Side-chain replacements in a nanobody directed at the KH-like domain of Der

The nanobody covered a largely helical surface on the KH-like domain of the GTPase Der from Hyphomonas neptunium. This surface combined aromatic side chains and several histidines with two acidic residues, a glutamate in a helix and an aspartate in the adjoining loop. All structures and binding outcomes described here were predicted by computation, and none was measured.

Target sequence: ARAKTGDLNRWLRHTVEHHPPPSVQGKRIKPRYMAQMKARPPTFVLIASRGDQMPEGYKRYLVNGIREAFDMHGVPIRLFVRQGK

Starting nanobody: QLQLVESGGGLVQAGGSMRLSCAASGTSGIASMGWHRQAPGKQRELVAKINDFITRYDDSVKGRFTISRDNTKNTVYLQMNSLKVEDTAVYYCAARDVPNFTRLYWGQGTQVTVSS

The two are predicted to dock like this:
């Protein structure tokens, strides 16, 4: 399964607006954009400021959201978070 | 905390049309909205689902039912055309909010009865 990059980033913007990542050590983690790298299994890269500090719980939350938004049920979903500006 | 208020429903002859509406309140972020139905003695089943990216229909209603939203995206509609007796069911509005994608919130349900 594959989602369009524009749709992914509209989804990401809406999701972060209404449920942002928790702050870690008083500092914000800011998701910047997302891209899908592979379709089988669906594999995503998220670029975020302080992305290396993103809690595992928030990563699982994002995976669940991708699954629901783009009907990727019944397949493993991989998410890699990389630090960026 | 998400609250859904349905309207529409009632009795209609086979071949007729009916429009259901559902308004969501109580949260700042809606992830998706949709309609499920439950016929007597059967399990509740998805009829149609809409979010910003996809619209999904059960095969039994494709071409006859249309799901849509208003400009605020807090109100969802189900336009039901070419109704059949087998469409008779209690129809439930359903929604997911952004903070919890795995939880469905439900309306009270509205009876749709299609007579031959």
């Amino acid at each position: 399964a594959r989602a369009k990059t524009g749709d992914l980033n509209r989804w990401l913007r809406h999701t972060v607006e209404h449920h942002p990542p928790p702050s870690v050590q008083g500092k914000r983690i800011k998701p910047r954009y997302m891209a899908q790298m592979k379709a089988r299994p669906p594999t995503f890269v998220l670029i975020a400021s302080r992305g290396d500090q993103m809690p595992e719980g928030y990563k699982r939350y994002l995976v669940n959201g991708i699954r629901e938004a783009f009907d990727m049920h019944g397949v493993p979903i991989r998410l890699f978070v990389r630090q960026g500006k | 905390q998400l609250q859904l208020v349905e309207s529409g429903g009632g009795l209609v002859q086979a071949g007729g049309s009916m429009r259901l509406s559902c308004a969501a309140s109580g949260t700042s972020g809606i992830a998706s909205m949709g309609w499920h139905r439950q016929a007597p003695g059967k399990q509740r089943e998805l009829v149609a689902k809409i979010n910003d990216f996809i619209t999904r229909y059960d095969d039994s209603v494709k071409g006859r039912f249309t799901i849509s939203r208003d400009n605020t995206k807090n109100t969802v509609y189900l336009q039901m055309n070419s109704l059949k007796v087998e469409d008779t069911a209690v129809y439930y509005c359903a929604a997911r909010d952004v903070p919890n994608f795995t939880r469905l919130y439900w309306g009270q349900g509205t009876q749709v009865t299609v007579s031959s």

Residues were numbered sequentially along each chain, without an antibody numbering scheme. In the starting model, the binder's CDR2 lay against target Ala69, Phe70 and Asp71, its CDR3 spanned the helical stretches carrying target Thr15 and Tyr61, and its CDR1 reached target His14. Each step was made on the best design so far, termed the current lead, and compared with it.

1. The first step combined F101Y and L104T in CDR3. Binder Phe101 had packed against target Trp11, Thr15, Tyr61, Asn64 and Gly65, whereas Leu104 had no lasting contact. The predicted verdict was a large loss. Tyr101 hydrogen-bonded to target Thr15 and reached Glu68 but left Trp11, and binder Val98 lost its contacts with target Thr15 and Tyr61. Binder Thr104 stayed unengaged. The added hydroxyl may have displaced the loop, although this step could not separate the two replacements.

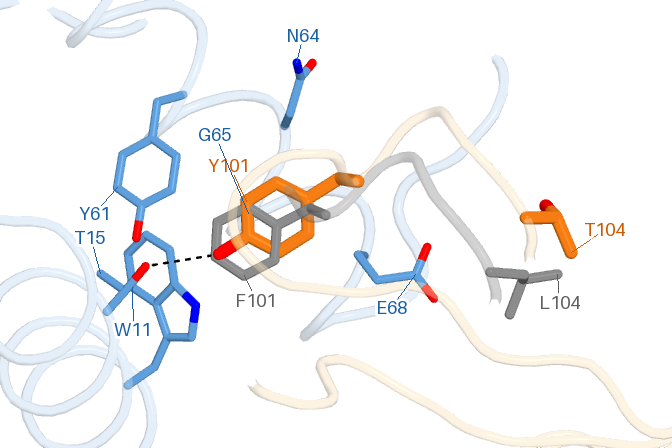
The F101Y and L104T variant, with old side chains in gray, new ones in orange, and target Trp11, Thr15, Tyr61, Asn64, Gly65 and Glu68 in blue. Throughout, dashed lines are the polar contacts of just the one model drawn; a bond that most other predictions lack is treated as absent in the text.

2. Next, F101Y was paired with I54S in CDR2, where the isoleucine had rested against target Asp71. In predicted binding, the pair left the nanobody far inferior to the current lead. Ser54 only grazed target Ala69, while Tyr101 again left target Trp11 and binder Val98 lost the same contacts. The recurring rearrangement suggested an effect of the tyrosine, with the serine's share unknown.

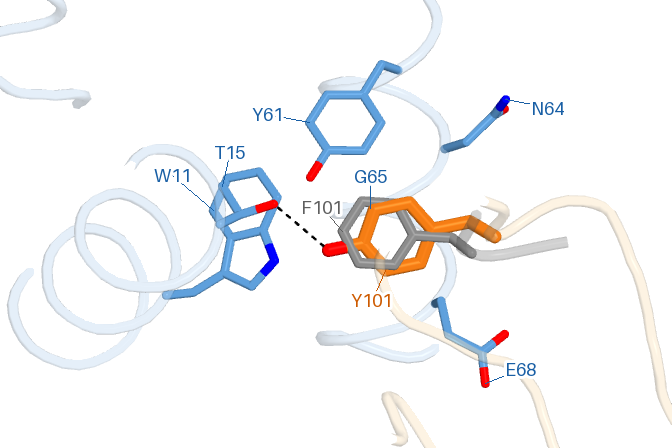
F101Y beside target Trp11, Thr15, Tyr61 and Glu68.

3. The third step joined F101Y to V98P, also in CDR3. Binder Val98 had lain against target His14, Thr15 and His18, with its backbone hydrogen-bonded to Tyr61. The combination was judged a loser for predicted binding, by a wide margin. Pro98 made only a backbone hydrogen bond to target His18, and Tyr101 touched only target Gly65 and Glu68. Together they probably stripped CDR3 of too much packing.

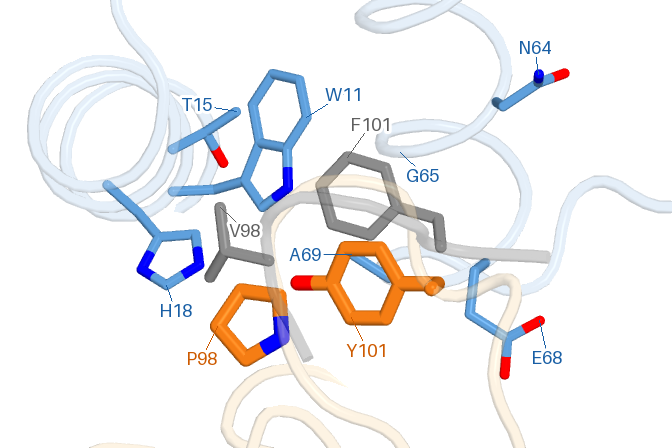
F101Y and V98P with target Trp11, Thr15, His18, Gly65 and Glu68.

4. R96G and T102V altered two other CDR3 residues. Arg96 had formed a salt bridge with target Glu68, and Thr102 had touched target Asn64. The computed result was a large loss. Neither new residue held a steady contact, and the binder shifted, bringing its Asn100 to target Trp11 and Gly65 while its Lys49 lost a salt bridge to target Asp71. Lost charge pairing and the flexibility of glycine were both plausible contributors.

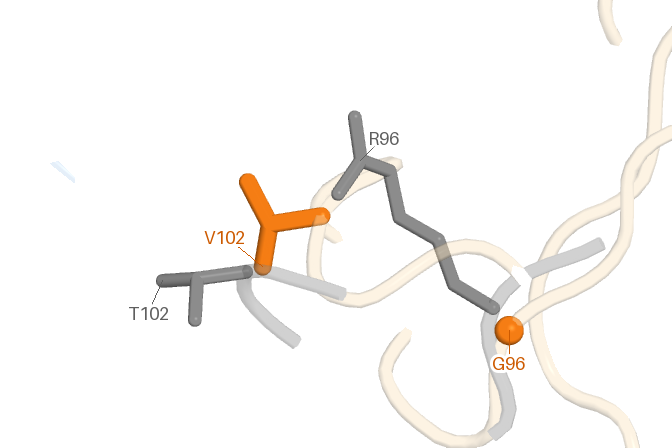
R96G and T102V, with the old binder laid onto the new pose and no target residue near enough to be drawn.

5. F101Y was then made alone, adding one hydroxyl to the ring that had packed among target Trp11, Thr15 and Tyr61. The modelled binding was inferior to that of the current lead. Tyr101 hydrogen-bonded to both target Trp11 and Thr15, yet binder Val98 once more lost its packing on target Thr15 and its backbone bond to Tyr61. The new polar bonds apparently did not repay the cost of burying a hydroxyl and disturbing a neighbor.

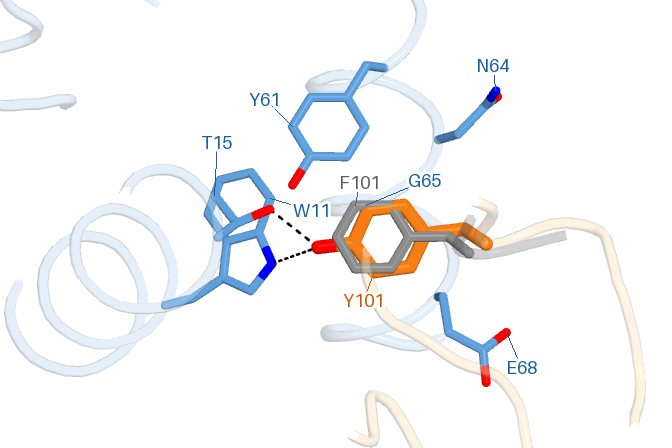
F101Y among target Trp11, Thr15, Tyr61, Asn64 and Gly65.

6. F53M replaced a CDR2 ring that had contacted target Asp7, Arg10, Trp11, Ala69 and Phe70. It emerged as a heavy loser in predicted binding. Met53 kept all these partners except Arg10, and binder Pro99 lost its packing against target His19. A flexible thioether probably filled this broad site less well than a flat, rigid ring.

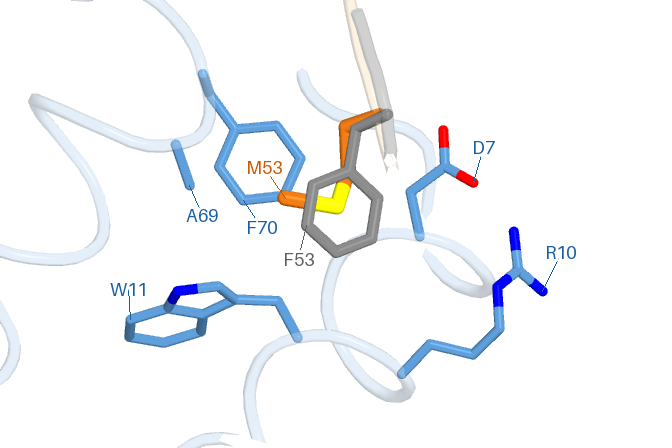
F53M against target Asp7, Arg10, Trp11, Ala69 and Phe70.

7. F53R put a positive charge in place of the same ring, beside target Arg10, Trp11 and Phe70. The prediction was a large loss. The variant could not be placed reliably on the target, so no contacts could be assigned. A charged group was presumably ill suited to a partly hydrophobic site that already held an arginine.

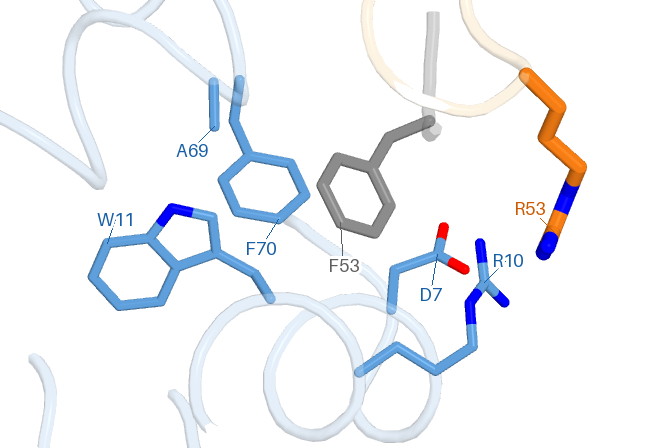
F53R laid onto the earlier design's pose, with target Asp7, Arg10, Trp11, Ala69 and Phe70.

8. N51T and I54S were combined in CDR2. Asn51 had hydrogen-bonded to the backbone of target Ala69, and Ile54 had leaned on target Asp71. In expected binding, the variant was superior to the current lead, and both replacements were carried forward. Thr51 kept the bond to target Ala69 and added packing there, while Ser54 also bonded to that residue's backbone. Binder Ser32 gained a hydrogen bond and packing with target Glu68. Binder Lys49 settled against Glu68 too, giving up its bond to that backbone and its salt bridge to target Asp71. The two small hydroxyl residues seemingly allowed a closer fit, though neither could be credited alone.

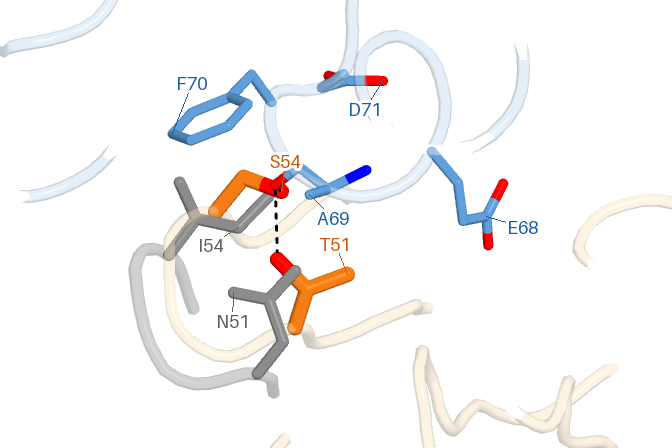
N51T and I54S beside target Glu68, Ala69, Phe70 and Asp71.

9. S32A in CDR1 was coupled with the reversion S54I. The two serines had hydrogen-bonded to target Glu68 and the Ala69 backbone, respectively. The computed verdict was a large loss. Ala32 still touched target Glu68, and Ile54 lay against target Phe70 and Asp71, but both hydrogen bonds were gone. Their removal likely outweighed the return of binder Lys49 to its original contacts.

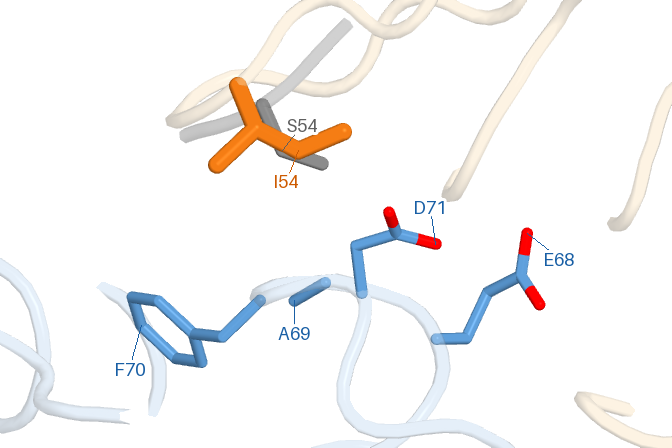
S54I with target Glu68, Ala69, Phe70 and Asp71.

10. R96L replaced the arginine that had both packed against target Glu68 and paired with its charge. Predicted binding fell far below that of the current lead. Leu96 preserved the packing without the salt bridge, and binder Val98 and Phe101 both lost touch with target Thr15. Consistent with step 4, the position appeared to need its charge as well as its bulk.

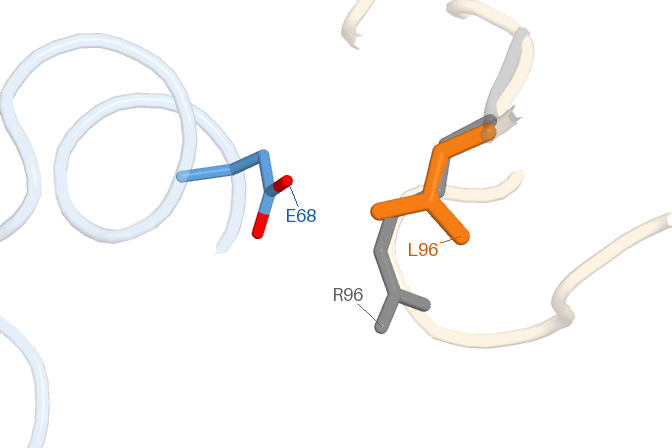
R96L next to target Glu68.

11. G29Q added a side chain in CDR1, where the glycine had only brushed target His18. It ranked as a loser for modelled binding. Gln29 packed against His18 and hydrogen-bonded to it, but binder Val98 lost its contacts with target Thr15 and Tyr61, and binder Lys49 its packing on target Glu68. A contact at the edge may thus have come at the expense of more central ones.

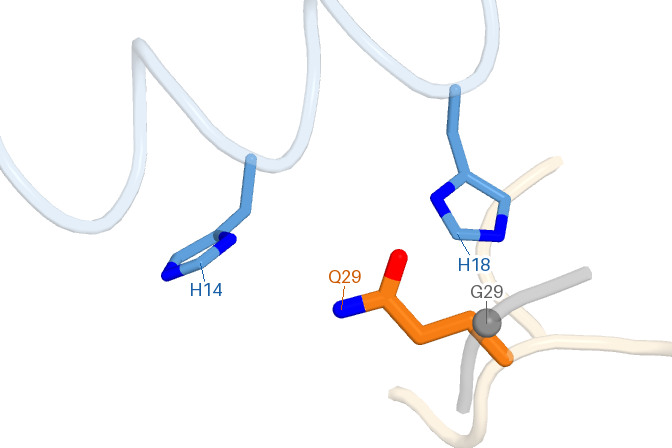
G29Q near target His14 and His18.

12. P99K changed a CDR3 proline that, in the current lead, had made only glancing contact with target His18, His19 and Tyr61. The predicted verdict was a gain, and the replacement was retained. Lys99 hydrogen-bonded to the backbone of target His18, with no other contact changing. The benefit plausibly came from adding a bond while leaving the remaining interface intact.

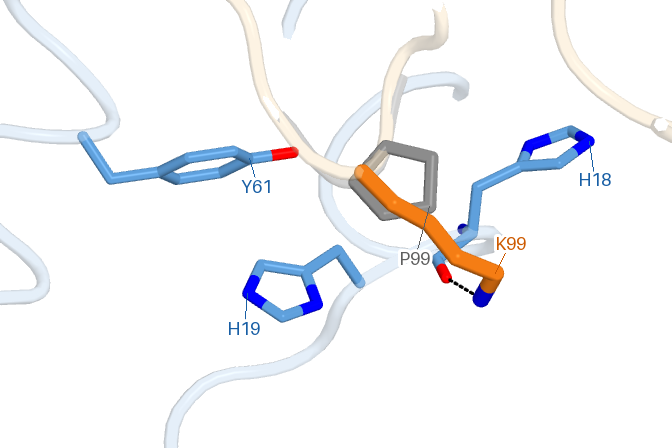
P99K with target His18, His19 and Tyr61.

13. K49E reversed the charge of a CDR2 lysine that had formed a salt bridge with target Glu68 and a hydrogen bond with His73. The variant was computed to bind far less well than the current lead. No dependable arrangement of the complex emerged. Repulsion from target Glu68 and Asp71 was a likely explanation.

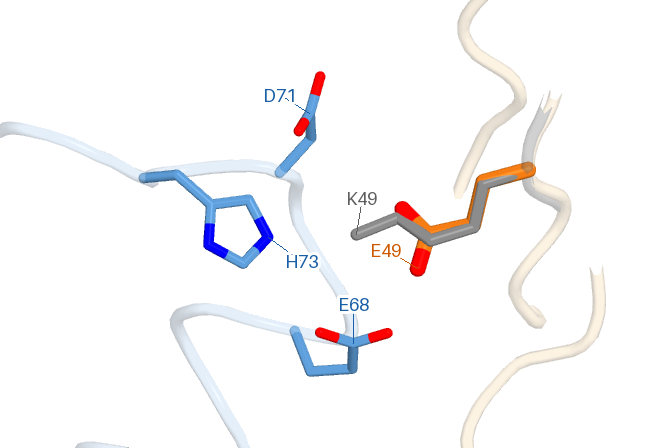
K49E laid onto the earlier design's pose, with target Glu68, Asp71 and His73.

14. T51W enlarged the CDR2 residue that had packed against target Ala69 and bonded to its backbone. For predicted binding it was a loser by a large margin. Trp51 retained both interactions, but binder Ser32 and Lys49 no longer packed against target Glu68, and Lys49 lost its bond to target His73. The bulky indole probably held these neighbors away from the surface.

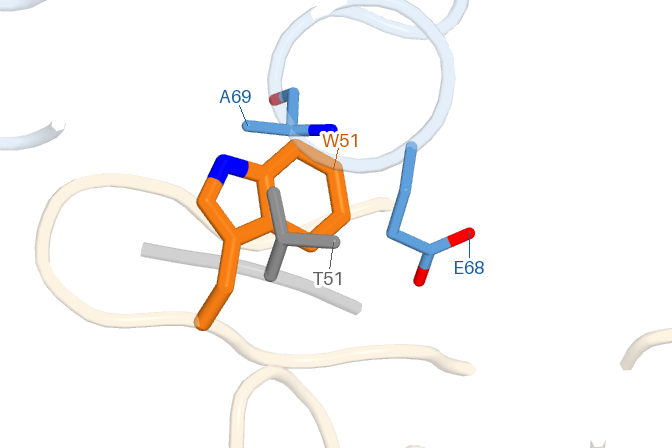
T51W beside target Glu68 and Ala69.

15. R56Y in CDR2 was made together with F101L. Arg56 had formed a salt bridge with target Asp71, and Phe101 had covered target Thr15, Tyr61, Asn64 and Gly65. The calculation returned a large loss. Tyr56 scarcely reached target Asp71, and Leu101 kept only target Tyr61 and Asn64. The missing charge pair, the reduced packing or both could have been responsible.

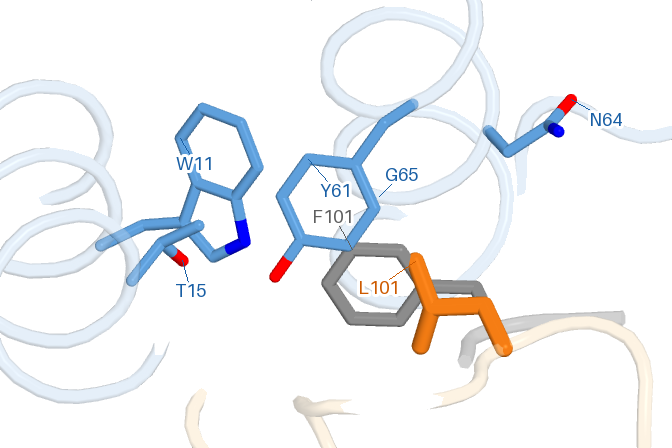
F101L among target Trp11, Thr15, Tyr61, Asn64 and Gly65.

16. The reversion T51N was paired with K99L. Thr51 had packed against target Ala69 and bonded to its backbone, and Lys99 had bonded to the backbone of target His18. Expected binding was far inferior to that of the current lead. Asn51 kept only the hydrogen bond, while Leu99 lost the bond to target His18 and rested on His19. Binder Ser32 and Lys49 lost the same contacts as in step 14, although binder Phe101 regained target Trp11. A looser fit around target Glu68 and the missing His18 bond may both have contributed.

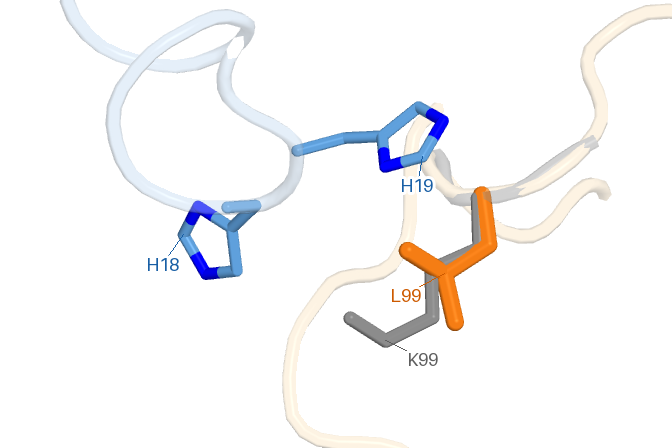
K99L near target His18 and His19.

The best design overall was that of step 12, carrying N51T, I54S and P99K. Its predicted binding was far better than that of the starting nanobody, and its interface was modelled with confidence.

Final nanobody: QLQLVESGGGLVQAGGSMRLSCAASGTSGIASMGWHRQAPGKQRELVAKITDFSTRYDDSVKGRFTISRDNTKNTVYLQMNSLKVEDTAVYYCAARDVKNFTRLYWGQGTQVTVSS

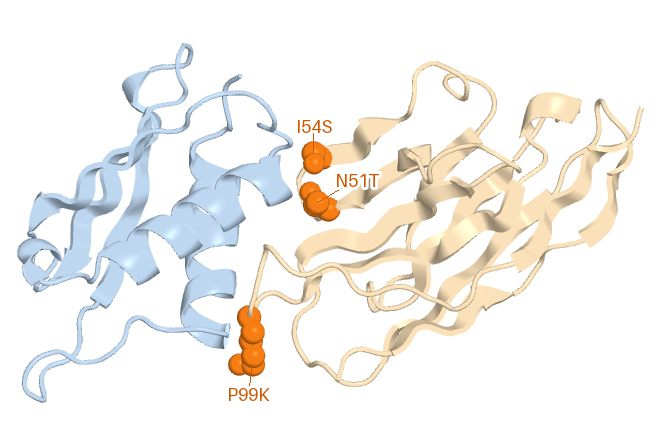
The final complex, with the target in pale blue, the binder in pale orange, and the side chains changed by N51T, I54S and P99K as orange spheres.

Taken together, the predictions favored positive charge facing the target's acidic patch, with binder Lys49 and Arg96 at target Glu68 and binder Arg56 at target Asp71. They favored phenylalanine at binder positions 53 and 101 for packing on the helices, with Val98 alongside. Small hydroxyl residues suited the region between, with binder Ser32 bonding to target Glu68 and binder Thr51 and Ser54 to the backbone of target Ala69. Lysine was preferred at binder position 99, where it reached the backbone of target His18. The evidence for binder Ser32, Ser54, Arg56 and Val98 was less direct, since each was changed only in combination.

The predictions disfavored removing or reversing the positive charges facing the acidic patch, exchanging either phenylalanine (even for tyrosine at position 101), and placing a bulky ring at position 51. They also disfavored new hydrogen bonds that came at the cost of established contacts, as with binder Tyr101 and Gln29.